# Minibinder design review: a Bradyrhizobium target

The target is the CAAX prenyl protease 2/Lysostaphin resistance protein A-like domain-containing protein from Bradyrhizobium.

Target sequence: MLVWLIGGCIAGPVTEEFIVRGFLFRGWSESSLGPIGAIFLTSAVWALYHTQYDWFGRAIIFAFGLVLGHLRWTSKSTWTTVVAHSACNTFILFTLGRYI

Starting binder: LVEELRREIAELEAVQMKRNAKIFPLIAKAAKFMGKLASGKGSKKTFKKYLEEAADLLVEHTKSQELMQQLAKLEDMLAAEEAKEAAASGN

Modelled complex:
Amino acid sequence: MLVWLIGGCIAGPVTEEFIVRGFLFRGWSESSLGPIGAIFLTSAVWALYHTQYDWFGRAIIFAFGLVLGHLRWTSKSTWTTVVAHSACNTFILFTLGRYI
Amino acid sequence: LVEELRREIAELEAVQMKRNAKIFPLIAKAAKFMGKLASGKGSKKTFKKYLEEAADLLVEHTKSQELMQQLAKLEDMLAAEEAKEAAASGN
């Protein structure tokens, strides 16, 4: 339980959001791709990183990535997306077990 | 055996806890350089340092994810073995 909380609900979301929504989104949203292209590309990269899931699982992750990317764009805050991601992973952990 | 699976799970949990503790300092280092870049005070040296720290963080995160997958598999195996023992023992 403790390993899943610290790793899955804190360290993982912070790491993933910092890299994807903090760094990659900002760089791509300021490029010719624009914010919408950045949302799609960051979501695709993030979903493909999750090699432990089948294509159905990655589709769900991609959709989640679109939500988080939109949140990053509208809030202008990576910390907001960290909180949202962590909250979702925490909810999943306590309702579905160790899904992350 | 069930006891062997429990021991293996405990060992992997200990390794993963140490890895989680290692990841947080890497996050702090990457965030430090990213903050400098975002404020416009960064240089090419700052960007290079960020890339180096972010790469190290990603490597450790990937190892963490692989370990968690192994742990999940062992936990599934333990649950299956416990169910078999409960069915066979009756009590």

All structures and binding effects here are computed predictions, not experimental measurements.

## Around target Phe18, Trp4 and Glu16

Trial 1 applies M34Q and L58R to the starting design, the first incumbent, and the predicted interface is less stable. Binder Met34 normally rests against target Phe18 and Phe23, and binder Leu58 against target Ile19 and Tyr49. The variant cannot be placed reliably, but polar replacements plausibly suit these greasy surfaces poorly.

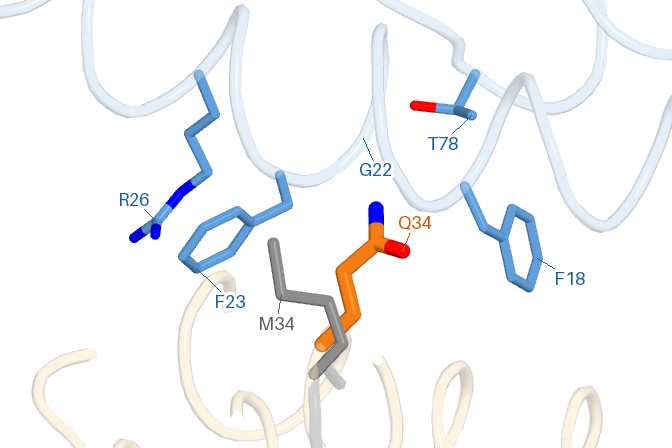
M34Q near target Phe18, Phe23 and Arg26, with the old side chain gray, the new one orange and target residues blue. Each close-up shows one of several predicted models, with close polar atoms joined by dashes; the text counts only contacts that most of the models share.

In trial 2, modelled binding under I23L and M68Q is impaired. Binder Ile23 only grazes the target, whereas Met68 covers target Val3 and Trp4. Losing that hydrophobic cover may matter, although there is no dependable structure of the variant to check.

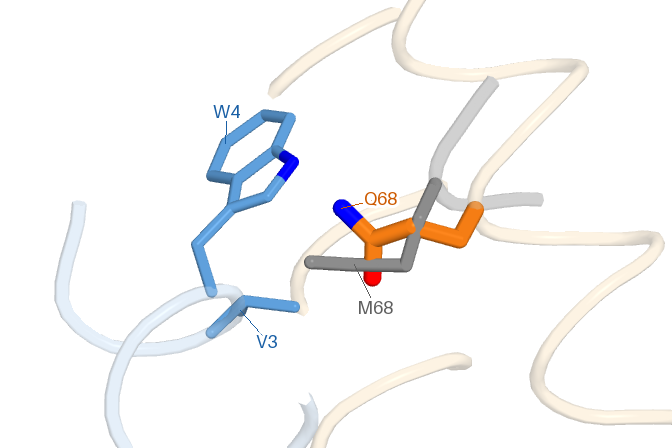
M68Q beside target Val3 and Trp4.

Trial 3 evaluates H61Y and D76I, and the computed call is unfavorable. The mutations remove binder His61, which hydrogen-bonds to target Glu16, and binder Asp76, which forms a salt bridge with target Arg98. The new pose is uncertain, and either loss could be responsible.

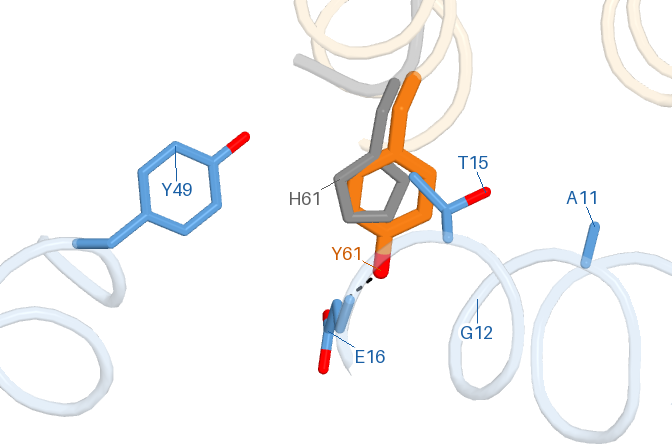
H61Y among target Thr15, Glu16 and Tyr49.

## The end of binder helix 1

Trial 4 introduces L1G and A38D, which are predicted to make the binder stick more tightly. Binder Ala38 only brushes target Arg26, while Asp38 forms a salt bridge with target Arg72 and hydrogen-bonds to the backbone and side chain of target Thr78. Position 1 makes no lasting contact either way, so the carboxylate is the likelier contributor, though it is not tested alone. Both mutations enter the incumbent.

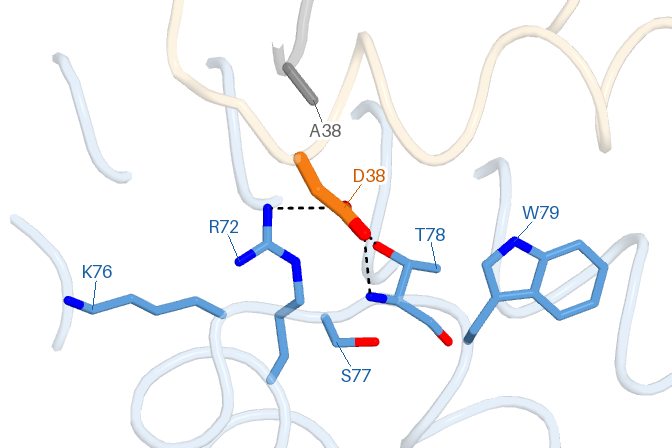
A38D near target Arg72, Ser77 and Thr78, with the old binder laid onto the new pose.

In trial 5, the variant with L37F and E75D is a weaker predicted binder. Binder Phe37 gives up leucine's contact with target Phe18 but adds a backbone hydrogen bond with target Arg26. Binder Asp75 loses glutamate's packing and hydrogen bond with target Trp4, probably because it is shorter.

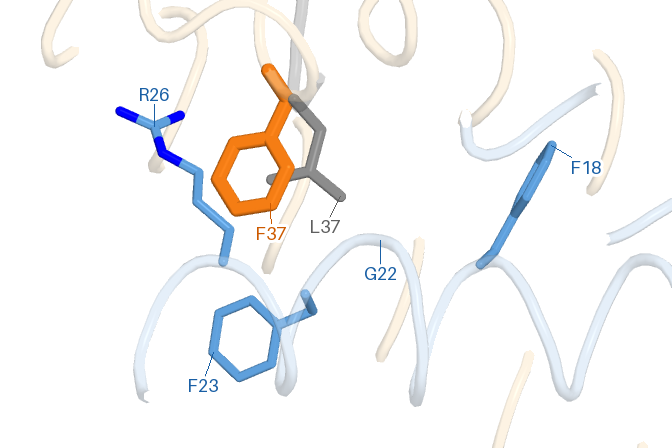
L37F against target Phe18, Gly22, Phe23 and Arg26.

The modelled interface after G40I and Q65D, trial 6, is less stable. Binder Ile40 gains a backbone hydrogen bond with target Arg26, position 65 stays marginal, and packing on target Ala11 and Phe18 thins elsewhere. A new negative charge near target Glu16 may be unwelcome.

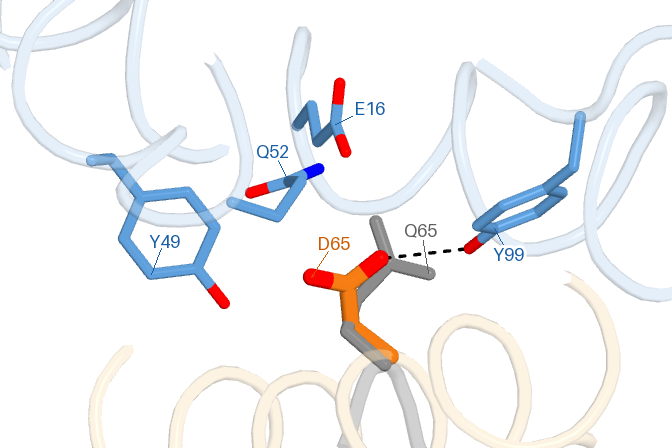
Q65D near target Glu16, Tyr49, Gln52 and Tyr99.

Under L37P and L58Y in trial 7, predicted binding is impaired. Binder Pro37 gives up leucine's broad packing, and Tyr58 loses target Ile19. Proline may also distort the helix, since neighboring Asp38 loses its bond to the backbone of target Thr78.

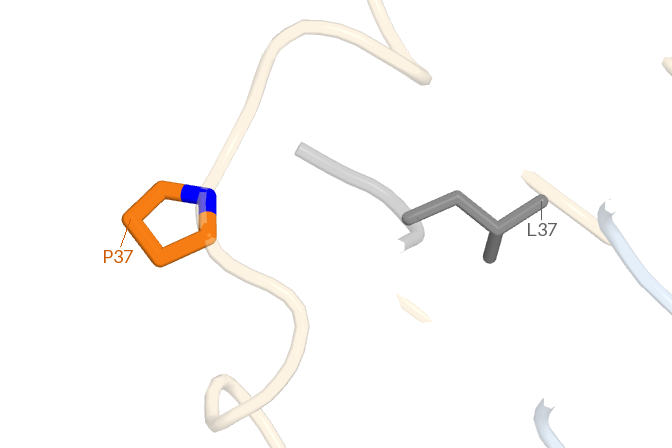
L37P, with the old binder laid onto the new pose and no target residue close enough to draw.

## The central interface and its flanks

For trial 8, L57M and H61F, the computed verdict is unfavorable. Binder Met57 keeps leucine's contacts and adds target Val14. Binder Phe61 still fills the histidine's site but cannot hydrogen-bond to target Glu16, suggesting that a ring alone is insufficient here.

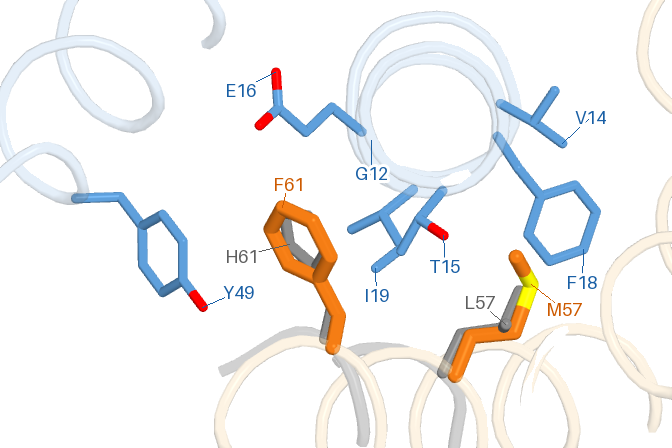
H61F and L57M along target Val14, Thr15, Glu16, Phe18 and Tyr49.

With I27Q and L37W, the trial 9 binder is expected to stick about as before. Binder Gln27 stays against target Val14 and adds hydrogen bonds to target Thr15 and the Ala11 backbone, while binder Trp37 retains only target Arg26 among leucine's partners. Gains and losses may cancel, and the incumbent stands.

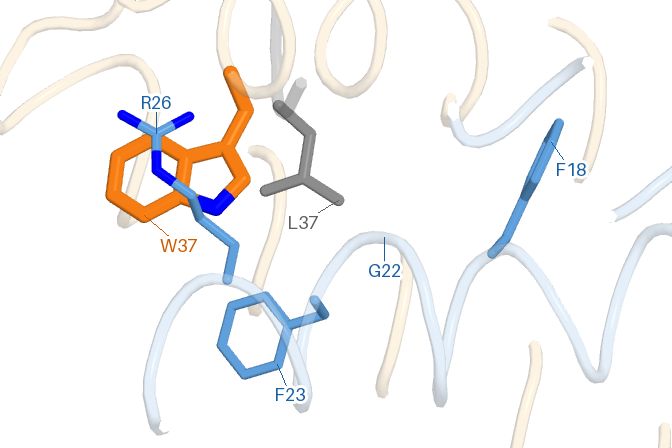
L37W beside target Phe18, Gly22, Phe23 and Arg26.

Trial 10 combines A31F and T62F, giving a far weaker predicted binder. In the incumbent, Ala31 touches target Trp79 and Thr62 hydrogen-bonds to target Tyr49. Bulky rings could crowd both sites, and the threonine hydroxyl is gone, but no reliable pose confirms the cause.

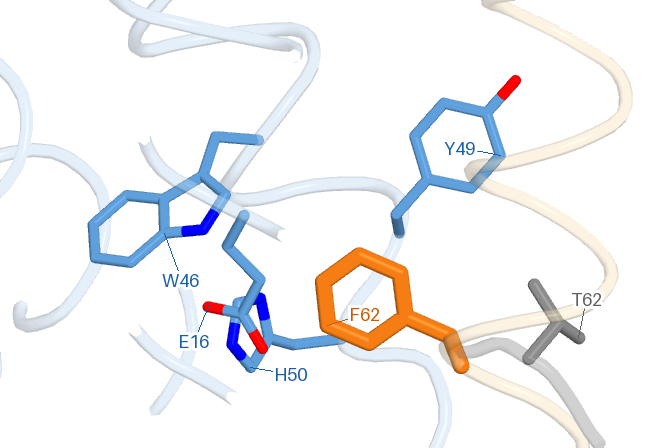
T62F near target Glu16, Trp46, Tyr49 and His50.

After D38R and H61M in trial 11, the computed interface is far less stable. The binder's placement is unresolved. Charge reversal beside target Arg72 and removal of the histidine that bonds to target Glu16 are both plausible costs.

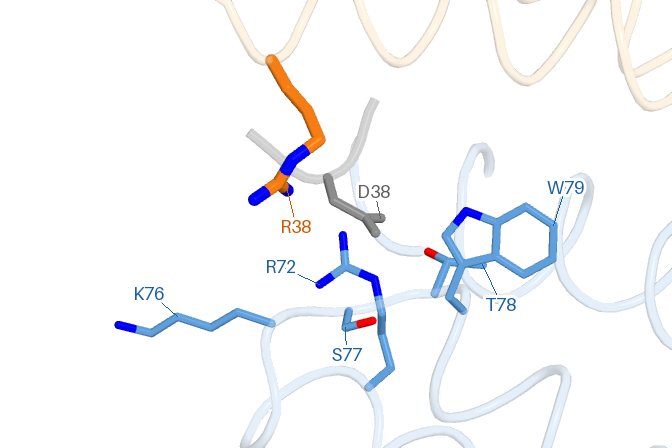
D38R near target Arg72, Lys76 and Thr78, with the variant laid onto the earlier design's pose.

In trial 12, binding under E53W and E75D is predicted to suffer. Binder Glu53 scarcely reaches target Phe18, and tryptophan finds no steady partner. Binder Asp75 again lets go of target Trp4, strengthening the inference that this position needs glutamate's reach.

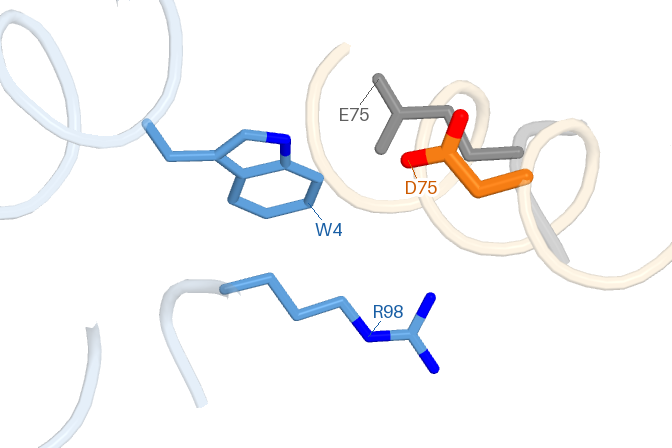
E75D beside target Trp4 and Arg98.

## Facing target Val3 and Arg26

Trial 13 evaluates Q16M and E53V, and the predicted effect is favorable. Binder Met16 meets target Val3 as glutamine does, perhaps with a better hydrophobic match, while binder Val53 has no stable contact. Elsewhere, binder Asp38 gains a salt bridge with target Arg26, and binder Tyr50 bonds to the backbone of target Phe18. The contacts single out neither mutation, and both are carried forward.

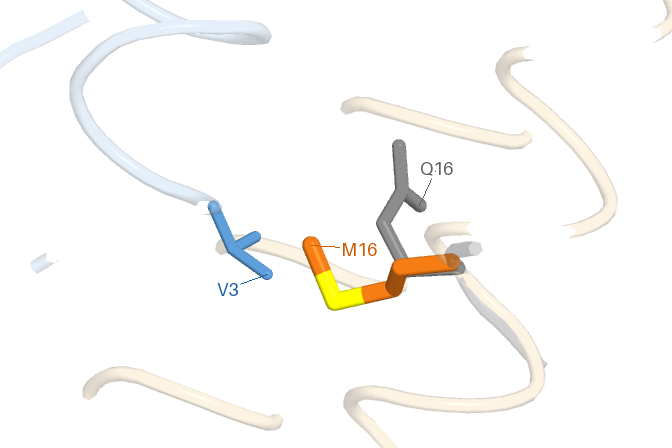
Q16M against target Val3.

Trial 14 brings M34D and L57M, which make the modelled binder stick more tightly. Binder Asp34 keeps methionine's contact with target Phe18, loses target Trp79, and adds a salt bridge to target Arg26 and a hydrogen bond to target Thr78. Binder Met57 touches target Thr15 and Ile19 just as leucine does. Charge pairing, which glutamine could not offer in trial 1, may explain the gain. Both mutations join the incumbent.

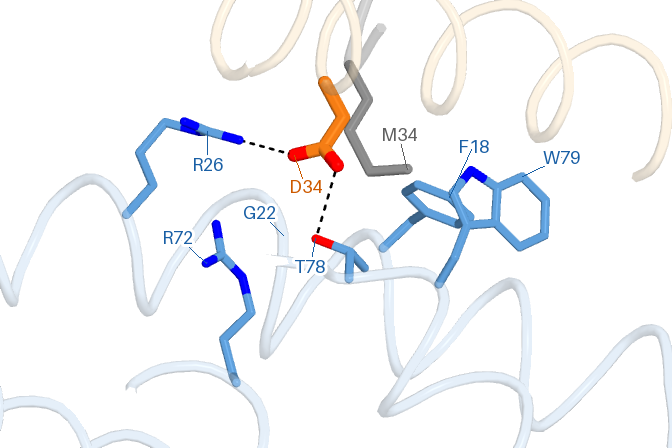
M34D among target Phe18, Arg26, Arg72 and Thr78.

## Along binder helix 2

The trial 15 variant, L58N with L71V, is predicted to be a weaker binder. Binder Asn58 largely loses leucine's packing against target Tyr49, while binder Val71 still reaches target Trp4. Reduced hydrophobic surface at either site could account for this.

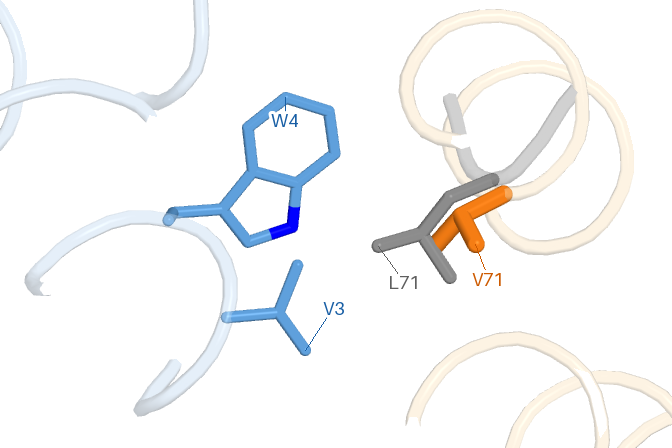
L71V near target Val3 and Trp4.

Following E13I and H61S in trial 16, the predicted interface is far less stable. Binder position 13 keeps its contact with target Val3, but the small Ser61 hardly reaches target Thr15, Glu16 or Tyr49. A new hydrogen bond from binder Gln65 to target Glu16 apparently cannot make up for the histidine.

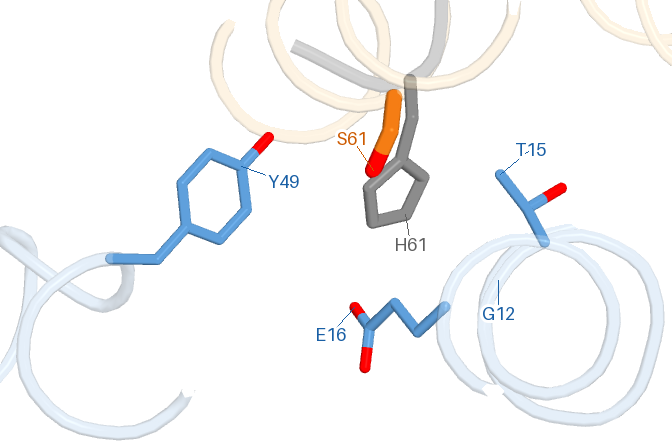
H61S facing target Gly12, Thr15, Glu16 and Tyr49.

Modelled binding under L51M and D76N, trial 17, is preserved. Binder Met51 keeps the contact with target Phe23, and binder Asn76 replaces the salt bridge to target Arg98 with a hydrogen bond. A neutral polar partner may suffice there, but the incumbent is unchanged.

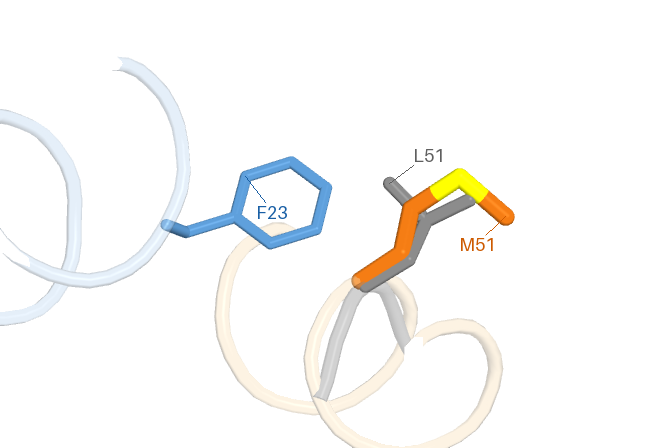
L51M against target Phe23.

Trial 18 tests M57I and A72E, and the computed call is unfavorable. Binder Ile57 keeps methionine's partners. Binder Glu72 stays on target Trp4 but loses alanine's packing and backbone hydrogen bond with target Arg98, so close fit may matter more here than opposite charge.

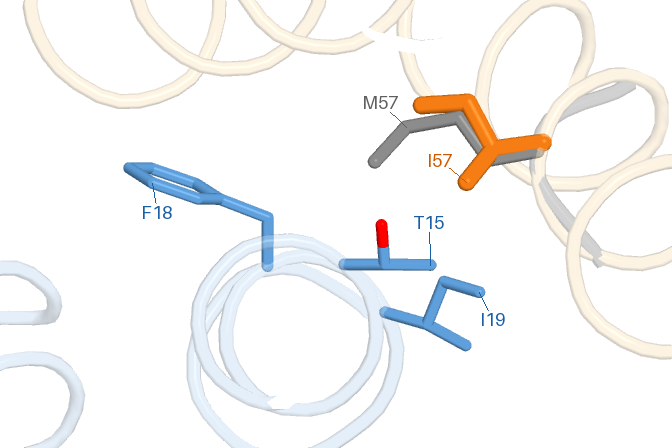
M57I near target Thr15, Phe18 and Ile19.

In trial 19, M57L and M68F are expected to leave the binder sticking about as before. Binder Leu57 retains methionine's contacts, and binder Phe68 adds target Val3 to Trp4 and Gly7, while some contacts slip elsewhere. Both sites seem to tolerate these hydrophobic exchanges, and neither mutation is kept.

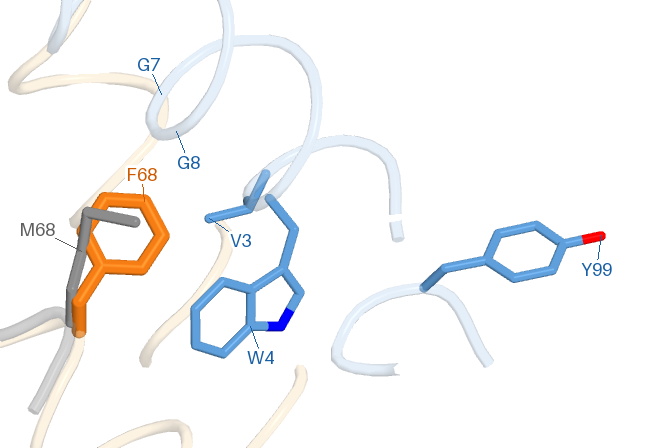
M68F beside target Val3, Trp4 and Gly7.

## The whole interface

The best design is the incumbent from trial 14, carrying L1G, Q16M, M34D, A38D, E53V and L57M. It is predicted to bind far better than the start, with a confidently modelled interface.

Final binder: GVEELRREIAELEAVMMKRNAKIFPLIAKAAKFDGKLDSGKGSKKTFKKYLEVAADMLVEHTKSQELMQQLAKLEDMLAAEEAKEAAASGN

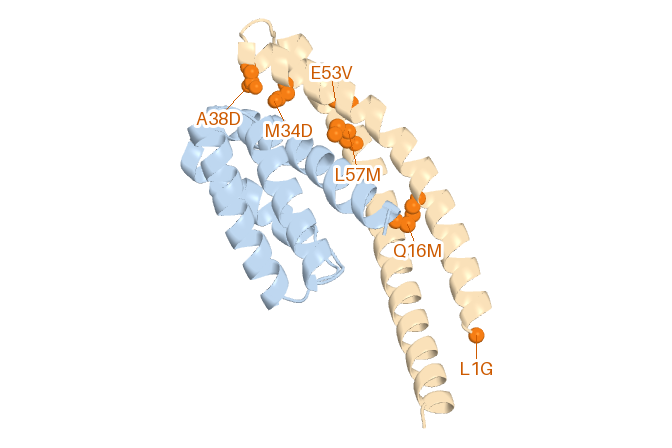
The final complex, with the target pale blue, the binder pale orange and side chains that differ from the start as orange spheres.

Because mutations come in pairs, preferences at single positions remain inferences. At the center, the predictions favor binder His61, which combines packing with a hydrogen bond to target Glu16; every variant replacing it fares worse. On helix 1, they favor aspartates at binder positions 34 and 38, facing the target's Arg26 and Thr78 region.

Around these polar anchors, they favor hydrophobic binder side chains: methionine at 16 on target Val3, leucine or methionine at 57 on target Thr15 and Ile19, leucine at 58 on target Tyr49, and methionine or phenylalanine at 68 on target Trp4. Near target Trp4 and Arg98, the preferred binder keeps Leu71, a small Ala72, the reach of Glu75, and aspartate or asparagine at 76.

The predictions argue against bulky rings at binder positions 31 and 62, proline at 37, positive charge at 38, new acids at 65 and 72, and polar replacements at 58 and 68.